The target was the YopX protein.

Target sequence: MEKKKRRVKVITKKWIQPQGSGGKFIDFEFEGMFHCWGNEAVEAGESGFGNFTIGIVEDQDGQIHTINPNHIKFIN

Starting minibinder sequence: SKAERATVKKALKMIKQLRDYIKKNGKDPKALKNAKKLLENAANFIYKAPALSSAKKDYYGLQALAIVEAFEASQ

Folding the sequences together gives this model.
């Protein structure tokens, strides 16, 4: 049985701190392989806890990322 | 975990401080610059926190960013 992972592009923001700076958000994209959906509990302050779906995505270096679904685009 | 809960508590406090600053000082001509500095402080804490997953870093960090972006758009 073939278990082919779907290709995705992750389109998000990344926090960087160039040398000697306070930091900034930049636009950030990478392509990867989508493994599966997951779930995470988050604390929303006075509203208590919630759960949200995450995508488990492997980048081209083999590193696993947990990505919010609205930052995932399935490609070709 | 206890480390994650402490990290989350501080992240939420920094986000609240950012909201409160803008609410109190939104008509100050320096408010946007100051709000951007508060955002830098929050993001540096959140994105360097070893106890947070990538998804949680984005959950709190992008929330802080959205607050400042909305304030900037209102100027």
């Amino acid at each position: 049985m073939e278990k082919k992972k779907r290709r995705v592009k992750v389109i998000t923001k990344k926090w960087i701190q160039p040398q000697g700076s306070g930091g900034k958000f930049i636009d950030f994209e990478f392509e990867g392989m989508f493994h599966c959906w997951g779930n995470e509990a988050v604390e929303a302050g006075e509203s208590g806890f919630g759960n949200f779906t995450i995508g488990i995505v492997e980048d081209q270096d083999g590193q696993i990322h947990t990505i919010n679904p609205n930052h995932i685009k399935f490609i070709n | 975990s206890k480390a994650e809960r402490a990290t989350v508590k501080k992240a939420l406090k920094m986000i609240k401080q950012l909201r409160d600053y803008i609410k109190k000082n939104g008509k100050d001509p320096k408010a946007l610059k100051n709000a951007k500095k508060l955002l830098e402080n929050a993001a540096n804490f959140i994105y360097k926190a070893p106890a947070l997953s990538s998804a949680k870093k984005d959950y709190y960090g992008l929330q802080a960013l959205a607050i400042v972006e909305a304030f900037e758009a209102s100027q």

Every structure and binding outcome described here was computed, and none was measured.

The first step put leucine in place of the binder's Ala43, glutamate in place of Ser54, asparagine in place of Asp58 and aspartate in place of Tyr60. Predicted binding was about the same, so the starting design remained the reference. Leu43 lay against the target's Trp15 and Phe25, as alanine had, and Asn58 stayed marginal. Glu54 gained hydrogen bonds to the target's His65 and Thr66 backbone, while Asp60 lost tyrosine's bond to the target's Glu43 backbone. Gains and losses may have cancelled.

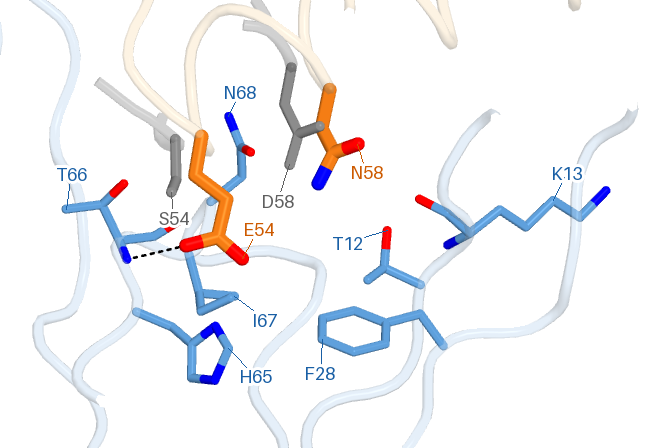
Glutamate in place of Ser54 and asparagine in place of Asp58 near the target's Lys13, His65, Thr66 and Asn68, with old side chains gray, new ones orange and target residues blue. In every panel, a dashed line is a polar contact in that particular model; a bond that most other predictions lack is treated as absent in the text.

With arginine in place of the binder's Tyr59, in helix 3, predicted binding was stronger, and this became the reference. Tyrosine had rested on the target's Val42, whereas arginine lay against its Phe52. The binder's Lys56 also reached Phe52, although helix 1 lost some packing. Arginine's flat, charged tip often sits well on aromatic rings, which may explain the gain.

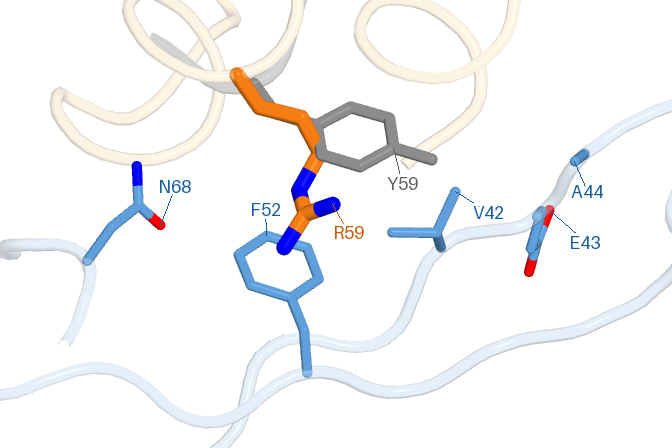
Arginine in place of Tyr59, with the target's Val42, Glu43 and Phe52.

Valine in place of Glu4, in the binder's helix 1, also gave stronger predicted binding and was carried forward. Glutamate had only grazed the target's Ala41, and valine made no lasting contact. The binder's Lys56 left the target's Phe52 and formed a salt bridge with its Glu40. The benefit was probably indirect, perhaps from removing a negative charge near an acidic strand.

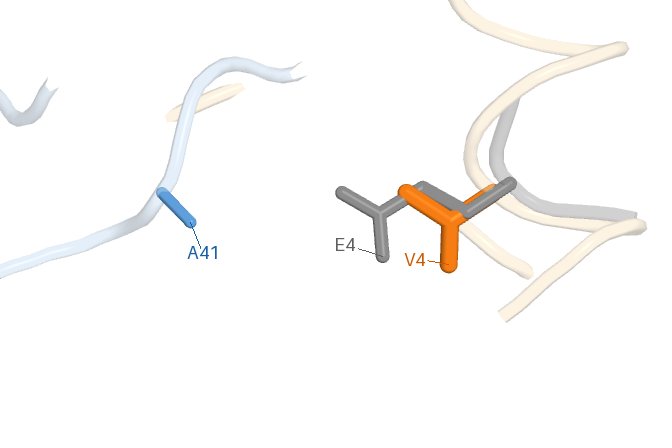
Valine in place of Glu4, with the target's Ala41.

The next step put valine in place of both Ala43 and Ala55 of the binder. Predicted binding was far weaker, and the reference stood. Val43 kept the contacts with the target's Trp15 and Phe25. Val55 touched its Glu40 and Ile54 as well as Phe52 and Thr66, but lost alanine's backbone hydrogen bonds to Thr66. Crowding at 55 was plausible, as was valine's poor fit in helices, but neither mutation was tested alone.

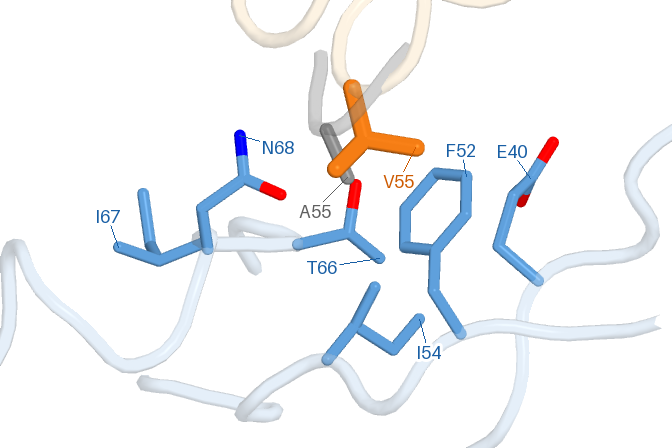
Valine in place of Ala55, with the target's Glu40, Phe52, Ile54 and Thr66.

Arginine in place of the binder's Glu40, in helix 2, made predicted binding weaker and was not kept. Both side chains packed against the target's Trp15 and Gly22, so the contacts did not explain the loss.

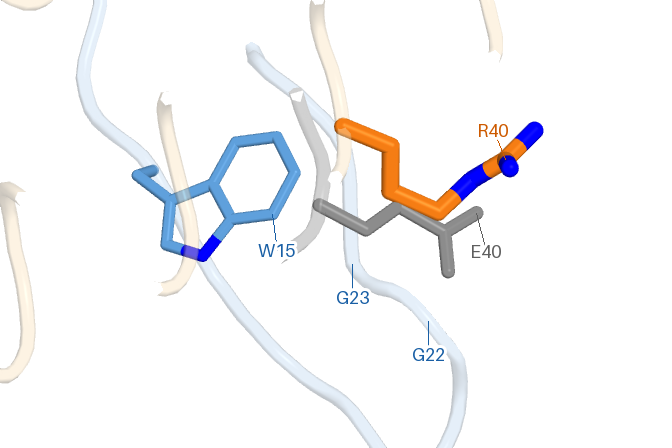
Arginine in place of the binder's Glu40, with the target's Trp15, Gly22 and Gly23.

Four binder mutations followed: lysine in place of Leu12, arginine in place of Glu40, alanine in place of Ser54 and phenylalanine in place of Leu62. Predicted binding was stronger, and all four entered the reference. Lys12 gained a hydrogen bond to the target's Glu43 backbone, Arg40 stayed on its Trp15 and Gly22, and Ala54 gave up serine's bonds to Thr66. Phe62 kept leucine's packing on the target's Lys13 and Phe25 and added His71, while the binder's Glu69 formed a salt bridge with that lysine. The ring may have filled this patch better, but no single mutation could be credited, least of all Arg40, which had been unfavorable alone.

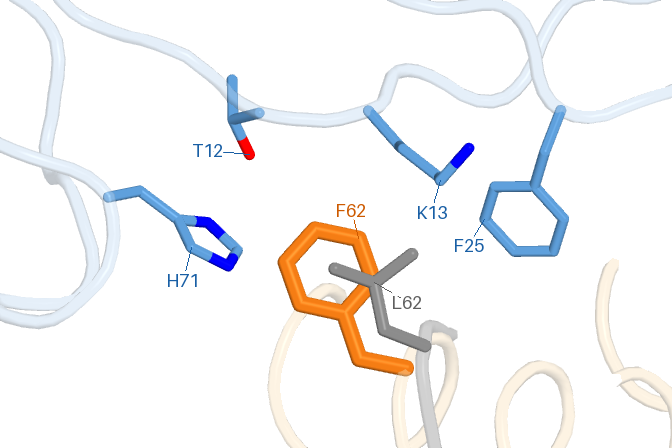
Phenylalanine in place of Leu62, with the target's Thr12, Lys13, Phe25 and His71.

Alanine in place of the binder's Val8 left predicted binding essentially unchanged and was not adopted. The smaller residue still touched the target's Glu43, now joined by the binder's Arg5. This helix 1 contact apparently needed little bulk.

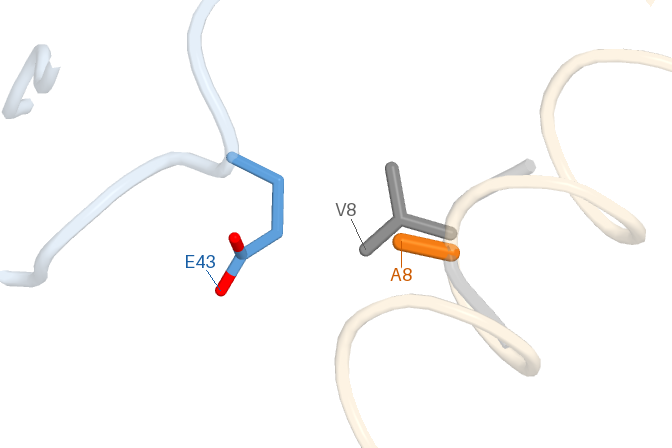
Alanine in place of Val8, with the target's Glu43.

Predicted binding was much weaker with arginine in place of the binder's Tyr47, and the reference was retained. Tyrosine had packed from helix 2 against the target's Trp15 and Phe25. The mutant could not be placed reliably, so its contacts were unknown. A flexible, charged chain was presumably a poor substitute for a ring against those two aromatic residues.

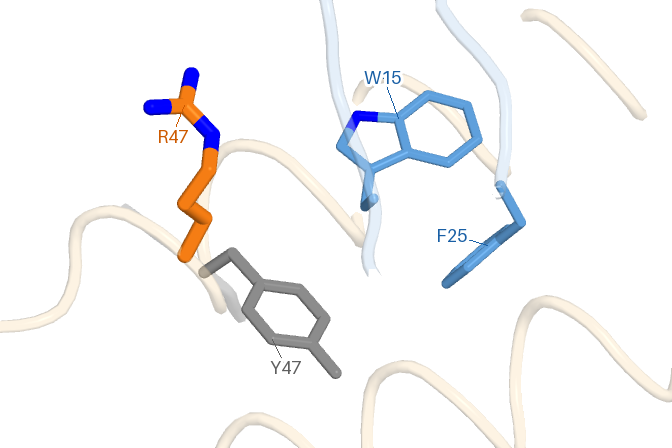
Arginine in place of Tyr47, with the target's Trp15 and Phe25.

Proline in place of the binder's Ala54, together with aspartate in place of Ala66, made predicted binding stronger and gave a new reference. Pro54 only brushed the target's Thr66, as alanine had, and position 66 of the binder had no stable contact before or after. The contacts did not account for the gain. Proline often suits the first turn of a helix and may have steadied helix 3, though its effect was not isolated.

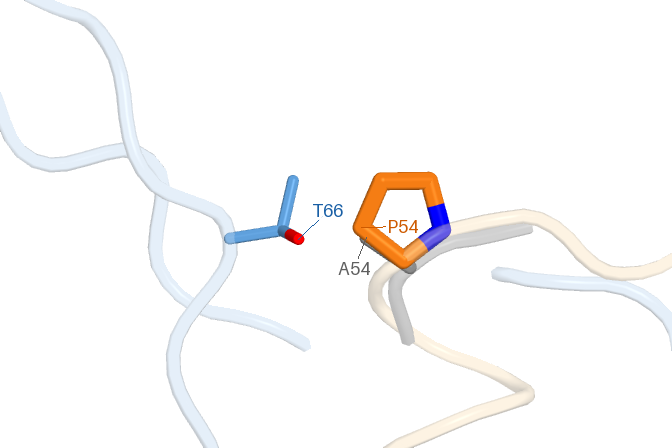
Proline in place of Ala54, with the target's Thr66.

Methionine in place of the binder's Ala55 made predicted binding far weaker and was discarded. Alanine had sat against the target's Glu40 and Phe52. Methionine added Ile54 and Thr66, while the binder's Lys56 lost its contact with Phe52. As with valine, a larger residue touched more of the target in a poorer design, suggesting that helix 3 had little room here.

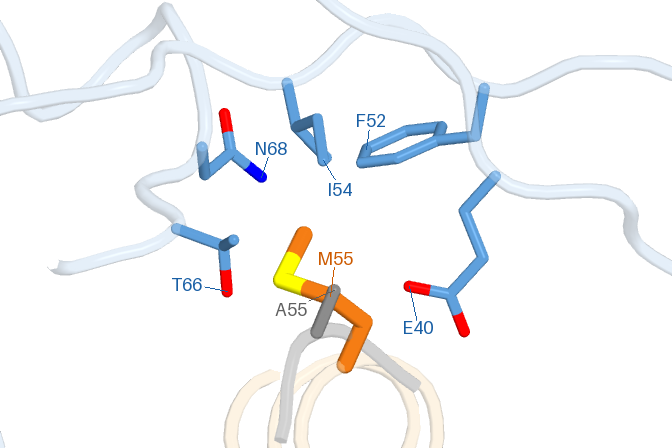
Methionine in place of Ala55, with the target's Glu40, Phe52, Ile54 and Thr66.

With histidine in place of the binder's Phe62, predicted binding was again much weaker, and phenylalanine stayed. Histidine still packed on the target's Lys13 and His71 and made hydrogen bonds to Thr12 and the Lys13 backbone, but it lost Phe25. Both leucine and phenylalanine had reached that ring, so nonpolar packing there seemed worth more than the new bonds.

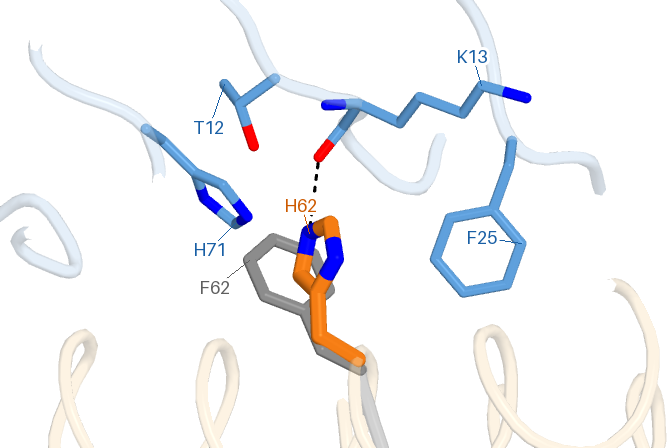
Histidine in place of Phe62, with the target's Thr12, Lys13, Phe25 and His71.

Lysine in place of the binder's Arg5 made little difference to predicted binding, and the reference held. Arginine had leaned on the target's Glu43. Lysine made no steady contact, but the binder's Val8 returned to that glutamate, possibly compensating.

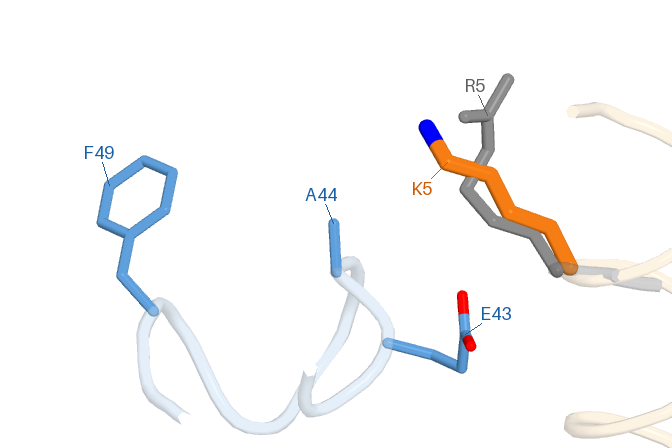
Lysine in place of Arg5, with the target's Glu43, Ala44 and Phe49.

Predicted binding also stayed about level with lysine in place of the binder's Glu69, which was not carried forward. A salt bridge with the target's Lys13 gave way to two positive charges close together. The bridge apparently contributed little, perhaps because water screened the charges.

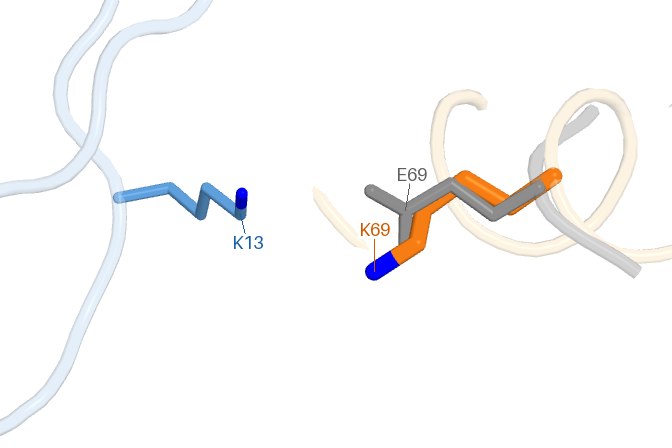
Lysine in place of Glu69, with the target's Lys13.

Isoleucine in place of the binder's Leu39, with glutamate in place of Lys48, left predicted binding much as it was, and neither was kept. Both original helix 2 residues had made only glancing contact. Ile39 packed on the target's Phe25 and Glu48 hydrogen-bonded to its Gln17, yet these additions brought no clear benefit.

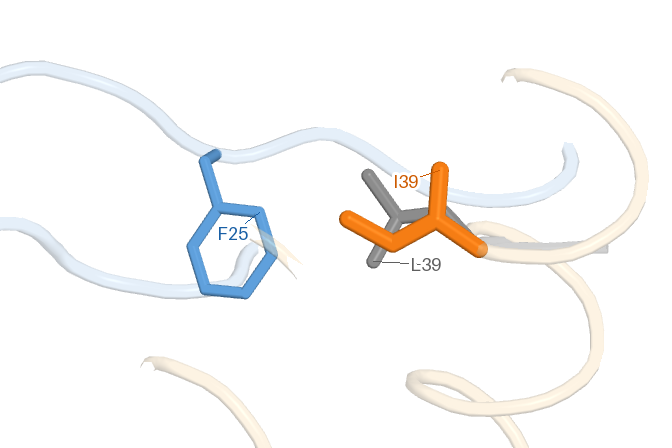
Isoleucine in place of Leu39, with the target's Phe25.

Another step put aspartate in place of the binder's Asn44, glutamine in place of Tyr47, serine in place of Ala55 and asparagine in place of Phe62. Predicted binding was far weaker, leaving the reference unchanged. Asp44 kept a hydrogen bond to the target's Gln17 but lost the one to its Gly22 backbone. Ser55 traded packing on the target's Glu40 and Phe52 for a bond to its Thr66 backbone. Gln47 and Asn62 both lost the target's Phe25, and the binder shifted position, forming new salt bridges. The causes could not be separated, but the loss of both rings fitted the earlier single mutations at 47 and 62.

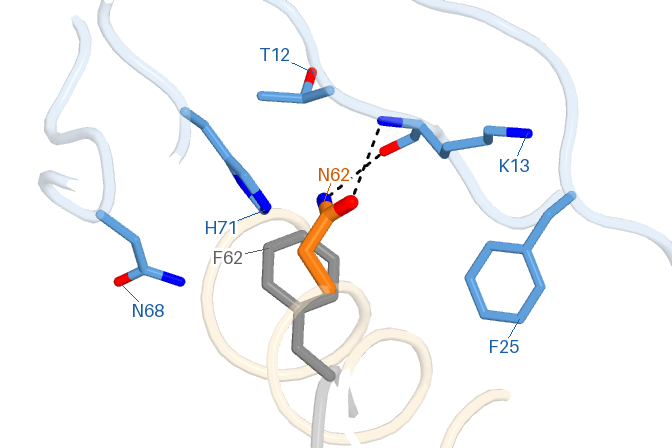
Asparagine in place of Phe62, with the target's Lys13, Phe25 and His71.

Serine in place of the binder's Arg40 and glycine in place of Ser53 together gave much weaker predicted binding and were dropped. Ser40 scarcely reached the target's Trp15 and Gly22, which both arginine and glutamate had packed against. Gly53, in the loop before helix 3, lost serine's hydrogen bond to the target's Glu40 and may have loosened the loop. Either mutation, or both, could have been responsible.

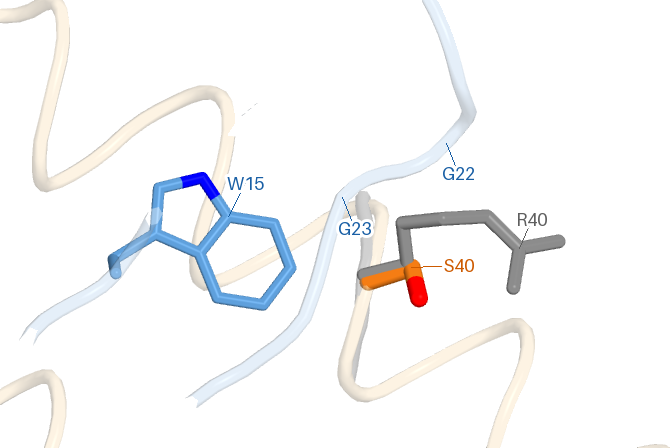
Serine in place of Arg40, with the target's Trp15, Gly22 and Gly23.

The best design was the reference that came from the Pro54 and Asp66 step. It differed from the start by Val4, Lys12, Arg40, Pro54, Arg59, Phe62 and Asp66. Its predicted binding was far stronger than the starting design's, and its interface was modelled with confidence.

Final sequence: SKAVRATVKKAKKMIKQLRDYIKKNGKDPKALKNAKKLLRNAANFIYKAPALSPAKKDRYGFQALDIVEAFEASQ

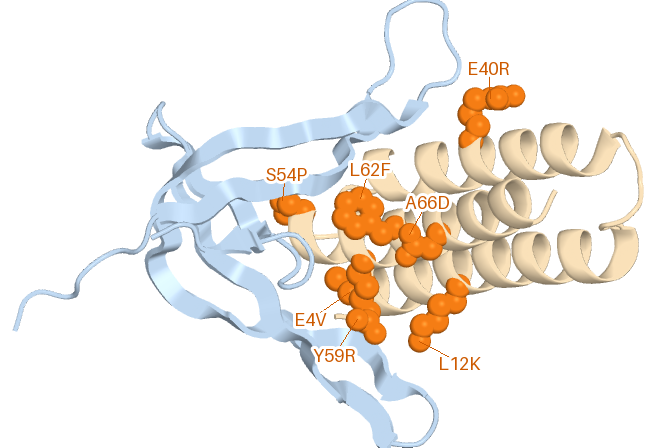
The whole final complex, with the target pale blue, the binder pale orange and side chains that differ from the start as orange spheres.

Overall, the predictions favored nonpolar cover for the target's Trp15 and Phe25, supplied by the binder's Ala43, Tyr47, Phe62 and Leu65, with rings at 47 and 62. Against the target's Glu40 and Phe52, they favored a small alanine at binder position 55, with arginine at 59 lying on the phenylalanine. The best design also held the target's Glu40 through Ser53 and Lys56, and its Gln17 and Gly22 through Asn44, though these bonds were never tested singly. A long side chain at binder position 40 kept contact with the target's Trp15, but arginine itself showed no advantage. Binder positions 5, 8 and 69 tolerated the substitutions tried. The predictions argued against bulk at 55, arginine at 47, and trading packing on the target's Phe25 for extra hydrogen bonds.